Researcher: How does a nanobody grip a largely helical surface where greasy side chains lie among charged ones? The target is an ANTAR domain-containing protein from Paeniglutamicibacter sulfureus.

Target sequence: MREALASRDVIGQAKGILVERYKLTAAEAFTLLAQASSRSNIKLVNVAGHLANTGNFPSPEPSSASV

Starting nanobody, numbered sequentially like the target: EVQLVESGGGLVQAGGSLRLSCAASGRTDSIFLMGWFRQAPGKERTFVARILSSGGSTYYADSVKGRFTISRDNAKNTVYLQMNSLKPEDTAIYYCAALVISRSGRIITYWGQGTQVTVSS

Here is the predicted structure of the unmutated complex.
């Protein structure tokens, strides 16, 4: 029960970040997360969790960040 | 990984026009959308416009709607921002962004270096 509610909350948070930052519809944000899940064979909740937990999108490969 | 290079910025008088370009290279087949953001001195980066890779749907910030047009040349992996009726309030560094789904399923934003747009009154 608590894990299922936490999973919905995380997916909602990730969708909200995408909607806010890129002005996607909720459906488009879900499509993006679903494509990421499908390409990686990682569950949607875990893909969403990475985005929600980092708060920001990660930098490009570390070599580019070595400025 | 994706590299983005902006061009087309400069100094222009109010009421004038500029066209920004953003060329994407690398794994461009993984791009979900491209867009433009801008950052005025002392302010946070704000959304300007974006275009989806699939279907080409566009969206604009209210402050630029009707004056700016985002478009895409799929063959060149290049996105354009046509900026008309420019106002001093449009002065900022304009950043190109690409939202990418990596092979590992990570959702990553790549940013260009930025191009300065200065609108004088």
């Amino acid at each position: 029960m608590r894990e299922a509610l936490a999973s919905r909350d995380v997916i909602g948070q990730a969708k909200g970040i995408l909607v806010e930052r890129y002005k996607l519809t909720a459906a488009e944000a879900f499509t993006l997360l679903a494509q990421a899940s499908s390409r990686s064979n990682i569950k949607l909740v875990n893909v969403a969790g990475h985005l929600a937990n980092t708060g920001n999108f990660p930098s490009p490969e570390p070599s580019s960040a070595s400025v | 990984e994706v590299q983005l290079v902006e061009s087309g910025g400069g100094l222009v008088q109010a009421g004038g026009s500029l066209r920004l370009s953003c060329a994407a290279s690398g794994r461009t087949d993984s791009i979900f959308l491209m867009g433009w953001f801008r950052q005025a001195p002392g302010k946070e980066r704000t959304f300007v416009a974006r275009i989806l890779s699939s279907g080409g749907s566009t969206y604009y910030a209210d402050s630029v709607k009707g004056r700016f047009t985002i478009s895409r040349d799929n063959a060149k992996n290049t996105v354009y921002l046509q900026m008309n009726s420019l106002k001093p309030e449009d002065t900022a560094i304009y950043y190109c962004a690409a939202l990418v789904i990596s092979r590992s399923g990570r959702i990553i934003t790549y940013w260009g270096q930025g191009t300065q747009v200065t609108v004088s009154s």

Modeller: All structures and binding effects here are model predictions, not experimental findings. Initially, the binder's CDR3 lies against target L32, Q35, A36, R39 and F57, while CDR2 and the framework meet target Y22, K23 and E28. Each mutant is compared with the parent, the best design so far.

Researcher: Are F32V, R50W and I107W together harmful or helpful to the complex?

Modeller: Harmful, the prediction says. No reliable pose emerges, so the new contacts are unknown. In the parent, CDR1's F32 touches target L24 and L32, and CDR3's I107 touches target L32, A36 and F57. CDR2's R50 forms a salt bridge with target E28 and hydrogen-bonds to the backbone of Y22 and K23. Tryptophan cannot supply that charge, though any of the mutations could be responsible.

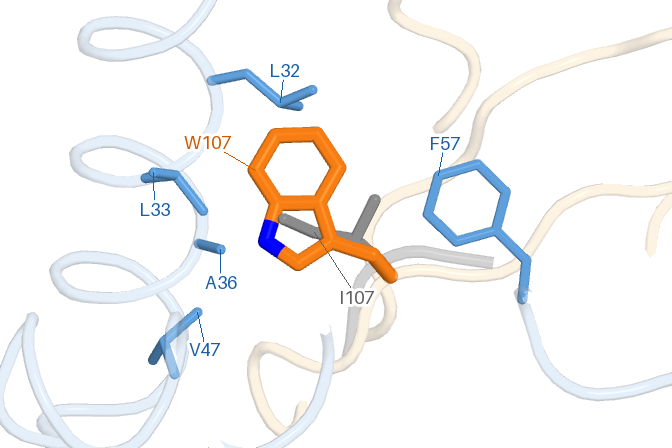
I107W laid onto the parent's pose near target L32, A36 and F57, with the old side chain gray, the new one orange and target residues blue. Here and below, any dashes link polar atoms that lie close in one sampled model; only those that persist from model to model count as bonds in the text.

Researcher: Does the S30K, L33I, R50I mutant bind less or more avidly?

Modeller: Far less avidly, by prediction, again without a trustworthy pose. In the parent's CDR1, S30 only grazes target R39, and L33 rests on target Y22. Both mutants so far remove binder R50, which suggests its polar bonds matter.

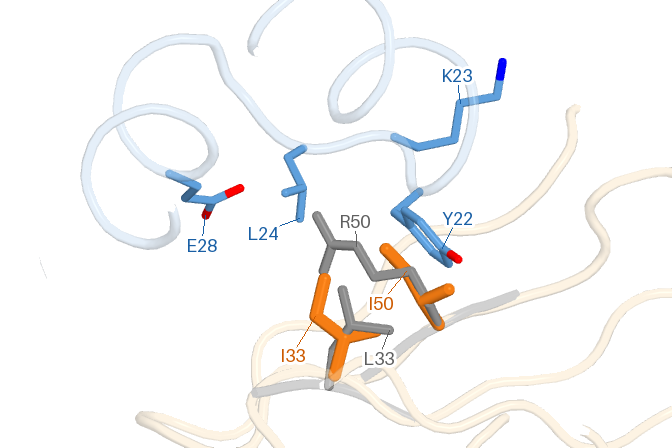
R50I and L33I laid onto the parent's pose beside target Y22, K23, L24 and E28.

Researcher: Tighter or looser after I101V, S102T and S104T in CDR3?

Modeller: Predicted tighter, so this becomes the parent. Binder V101 keeps isoleucine's contacts with target L32, Q35, A36 and R39, including the backbone hydrogen bond to R39. The threonines only brush target R39 and S40, while binder F32 gains target Q35. Valine seems large enough here, but no single mutation can take the credit.

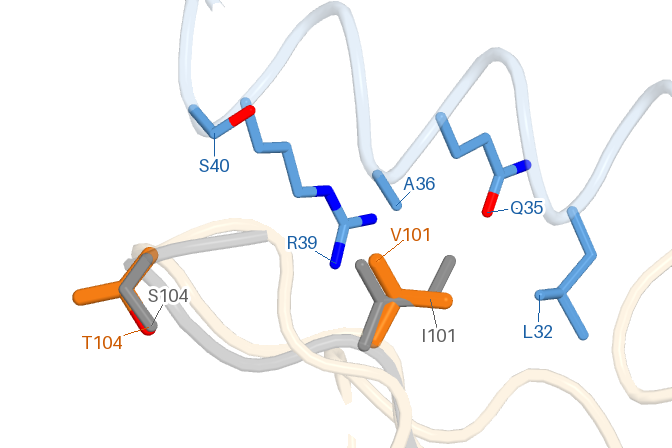
I101V and S104T beside target L32, Q35, A36, R39 and S40.

Researcher: How do R103Y, I107T and T109S, also in CDR3, affect recognition?

Modeller: Predicted recognition looks essentially the same, and the parent stays. The pose shifts: binder Y103 settles against target R39, and T107 trades target L32 and A36 for F57. Binder S109 loses threonine's hydrogen bond to target Y22 and its contact with F57. Gains and losses may cancel.

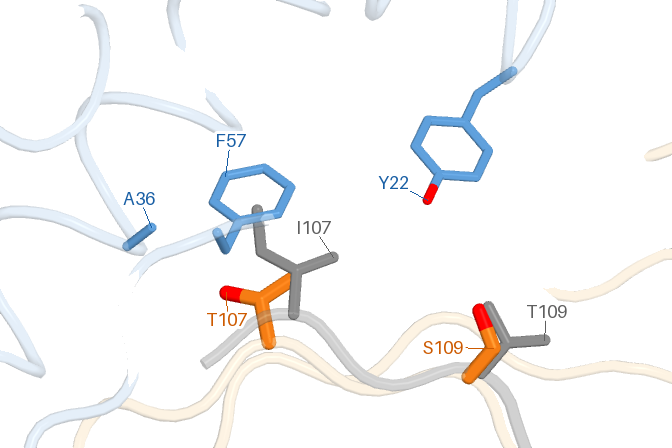
I107T and T109S near target Y22, A36 and F57, with the old binder laid onto the new pose.

Researcher: How would binding shift with R106G and I107V?

Modeller: It is predicted to strengthen, and both are carried forward. Binder R106 has no stable partner, and glycine lightly touches target P60. Binder V107 meets target F57 instead of L32 and A36. Smaller residues may seat CDR3 better, even though binder L33 and framework F37 stop packing against target Y22.

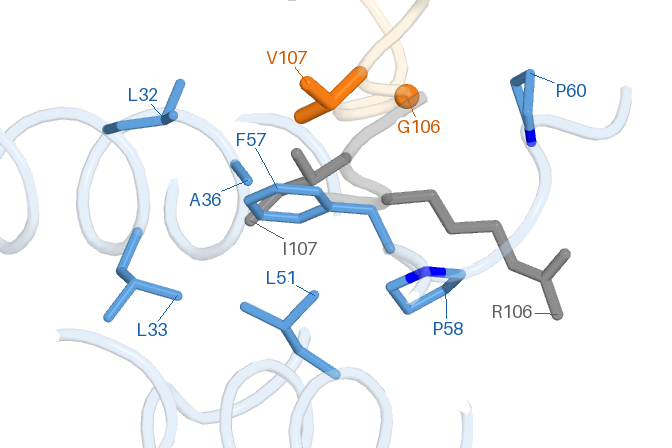
I107V and R106G near target L32, A36, F57 and P60.

Researcher: What's the verdict on L33K and G105R?

Modeller: Unfavourable, with weaker predicted binding. Binder K33 turns a faint contact into packing and a hydrogen bond with target Y22's backbone, while R105 in CDR3 just reaches target S59. But binder R50 loses its own bond to that backbone, and framework F47 leaves target K23. The lysine may displace better interactions than it supplies.

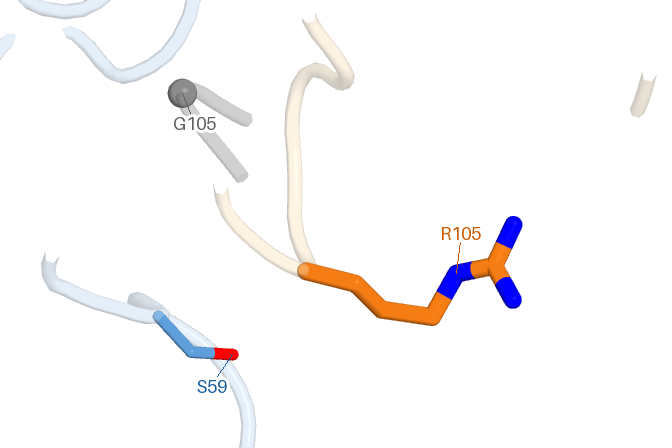
G105R near target S59, with the old binder laid onto the new pose.

Researcher: Do S30T, M34V and T109M harm or help?

Modeller: They help in the model, giving a new parent. Binder M109 packs against target Y22, which threonine by now scarcely reaches. In CDR1, T30 skims target R39, and position 34 has no lasting contact before or after. Flexible, nonpolar methionine against an aromatic ring is a plausible explanation, though it is not tested alone.

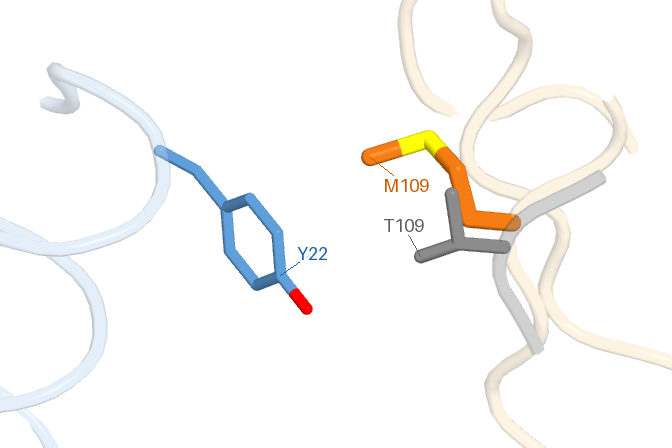
T109M beside target Y22.

Researcher: Less or more avid with L99G, R103Y and G106D in CDR3?

Modeller: Much less avid, as modelled. Glycine removes binder L99's packing on target Y22, and binder F32 loses target L24, T31 and Q35 while gaining Y22. Binder Y103 and D106 only graze the target. R103Y has already appeared in a neutral mutant, so I suspect the missing leucine or the added acid.

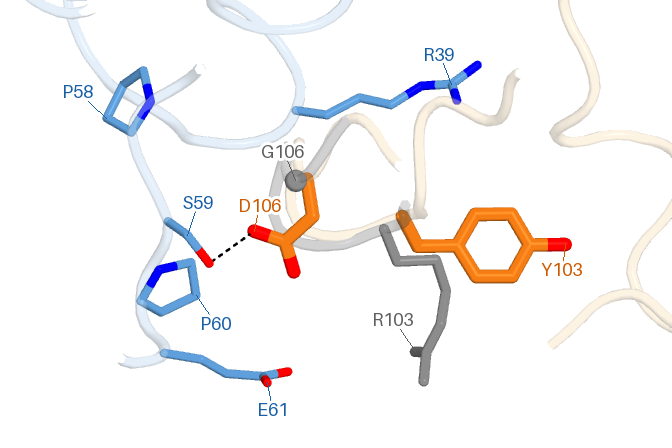
G106D and R103Y near target R39, P58, S59 and P60.

Researcher: Tighter or looser after Y59V, V101A and T104E?

Modeller: Far looser in the prediction, with a shifted pose. CDR2's Y59 lies against target K23, a contact valine loses. Binder A101 touches target Q35 and A36 but gives up both packing and the backbone bond with R39. Binder E104 gains packing on target P60, apparently poor compensation for losing both holds.

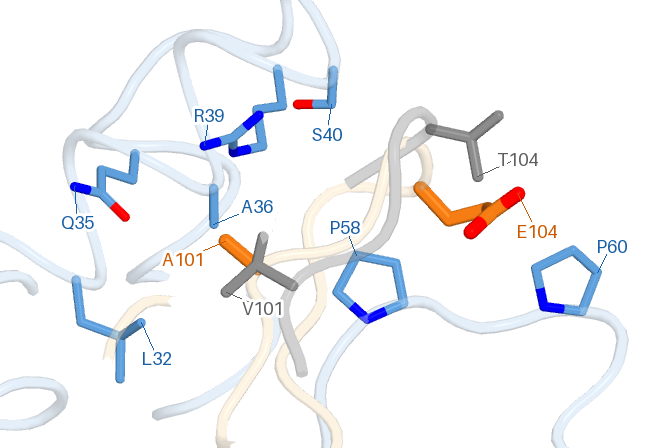
V101A and T104E near target Q35, A36, R39 and P60.

Researcher: What happens to recognition with L99I and V101S?

Modeller: Predicted recognition suffers badly. Binder I99 still meets target Y22. Binder S101 keeps the backbone bond and swaps valine's packing for hydrogen bonds to target Q35 and R39, while binder F32 loses target T31 and Q35. Hydrogen bonds must compete with water, so they may not replace nonpolar packing. The altered branching at 99 could also contribute.

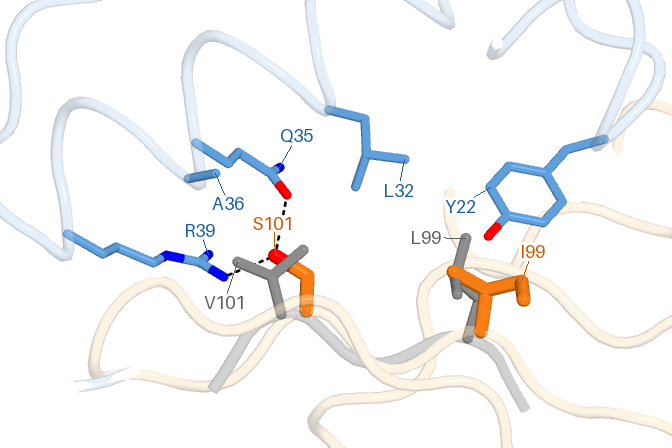
V101S and L99I beside target Y22, Q35 and R39.

Researcher: How would binding shift with S57H, T102D and V107I?

Modeller: It would likely weaken greatly, according to the model. CDR2's H57 keeps serine's hydrogen bond to target E28, and binder D102, like threonine, hardly touches target R39. Binder I107 adds target L32 and A36 to F57, while V101 trades packing on target R39 for A36. Extra bulk may unseat the loop, but these contacts don't clearly explain so large a drop.

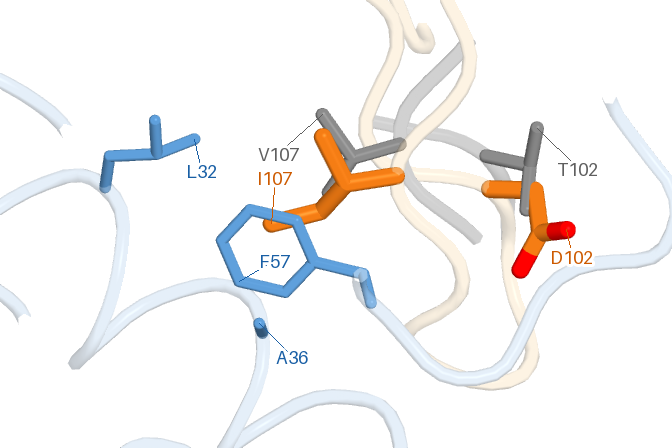
V107I and T102D, with target L32, A36 and F57.

Researcher: And the verdict on F32M, Y59S and R103Y?

Modeller: Strongly unfavourable for predicted binding. Binder M32 keeps target T31, L32 and Q35 but loses L24. Binder S59 loses target K23, and position 103 still just brushes target R39. Both replacements of Y59 accompany large losses, suggesting that its ring usefully covers the lysine's hydrocarbon stem.

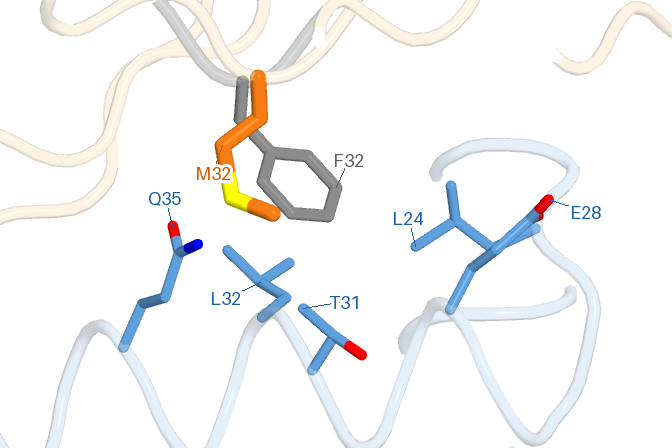
F32M among target L24, T31, L32 and Q35.

Researcher: Are T30D, T102W and V107M harmful or helpful?

Modeller: Very harmful, the model says. Yet binder D30 gains a salt bridge with target R39, W102 packs against target P60, and M107 adds target L32 and A36. Binder F32 loses target T31, which hardly explains the result. Every mutant that enlarges position 107 fares worse, so crowding is one possibility.

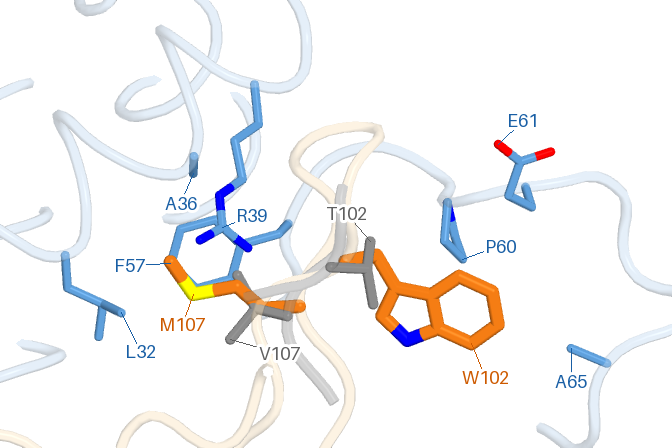
V107M and T102W near target L32, A36, F57 and P60.

Researcher: Does the L52Y, R103S mutant bind less or more avidly?

Modeller: Less avidly, by prediction. CDR2's Y52 lies against target E28 as leucine does, and binder S103 stays at the fringe of target R39, like arginine. The contacts offer no clear cause.

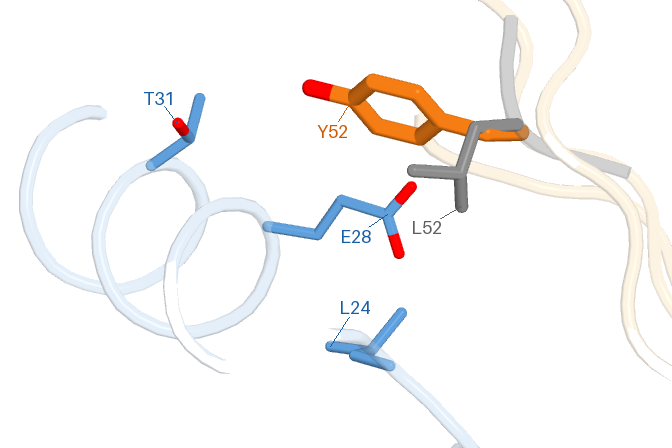
L52Y beside target L24, E28 and T31.

Researcher: Tighter or looser after L33M, T104R and G106R?

Modeller: Neither, really, in the prediction, so the parent stands. Binder M33 and R106 turn light touches into packing on target Y22 and P60 respectively, and R104 skims further along the target's tail. This edge seems to tolerate long side chains, so glycine at 106 is not essential.

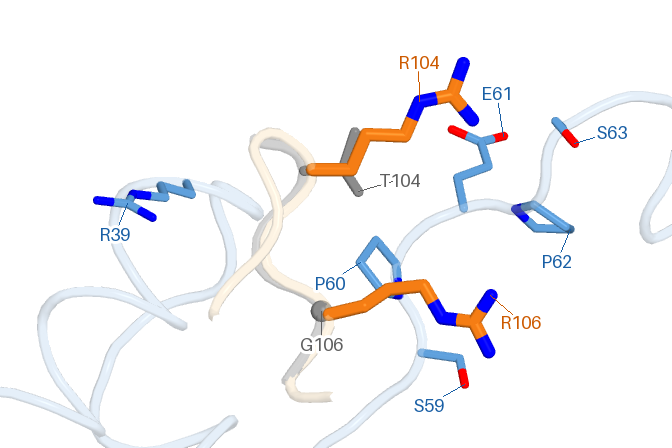
T104R and G106R near target R39 and the stretch from S59 to S63.

Researcher: How is recognition affected by T104S, G106E and M109T?

Modeller: It suffers in the model. Binder S104 keeps threonine's faint contacts and E106 packs on target P60, but T109 loses methionine's hold on target Y22. That supports a role for methionine, although an acid near target E61 might also cost something.

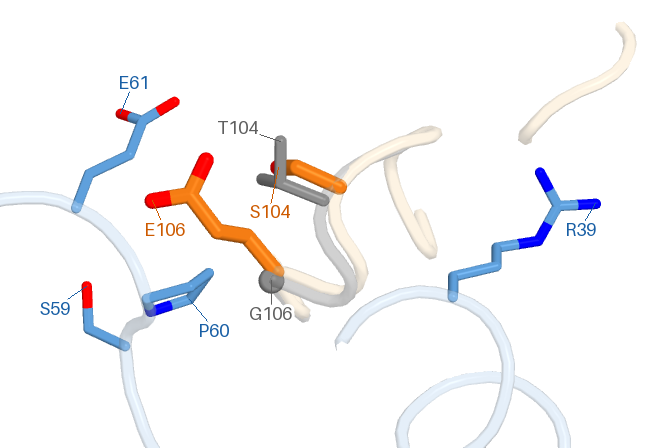
T104S and G106E near target R39, S59, P60 and E61.

Researcher: Which design comes out best?

Modeller: The one carrying S30T, M34V, I101V, S102T, S104T, R106G, I107V and T109M. Its predicted binding is far better than the starting design's, with a confidently modelled interface.

Final sequence: EVQLVESGGGLVQAGGSLRLSCAASGRTDTIFLVGWFRQAPGKERTFVARILSSGGSTYYADSVKGRFTISRDNAKNTVYLQMNSLKPEDTAIYYCAALVVTRTGGVIMYWGQGTQVTVSS

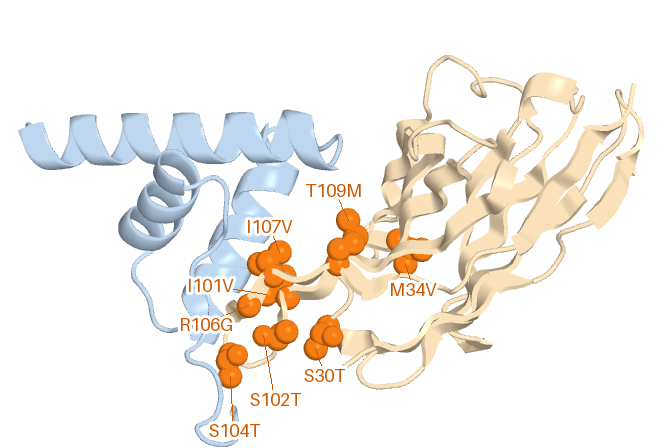
The whole final complex, with the target pale blue, the binder pale orange and side chains that differ from the start as orange spheres.

Researcher: So what does this target want from a binder?

Modeller: The predictions favour a polar anchor beside well-fitted nonpolar packing, though every mutant combines mutations, so individual roles are inferred. The anchor is binder R50, pairing with target E28 and the backbone of Y22 and K23, with binder L52 and S57 also meeting E28. Aromatic rings suit binder positions 47 and 59, against target K23, and position 32, across target L24, T31, L32 and Q35.

In CDR3, they favour nonpolar L99 and M109 against target Y22, compact V107 against target F57, and V101 against target Q35 and R39, with its backbone bond to R39. They disfavour replacing R50, F32 or Y59, stripping the side chain at 99, going smaller than valine at 101, enlarging 107, and placing acids at 102, 104 or 106. Added contacts, even a salt bridge, do not reliably improve predicted binding.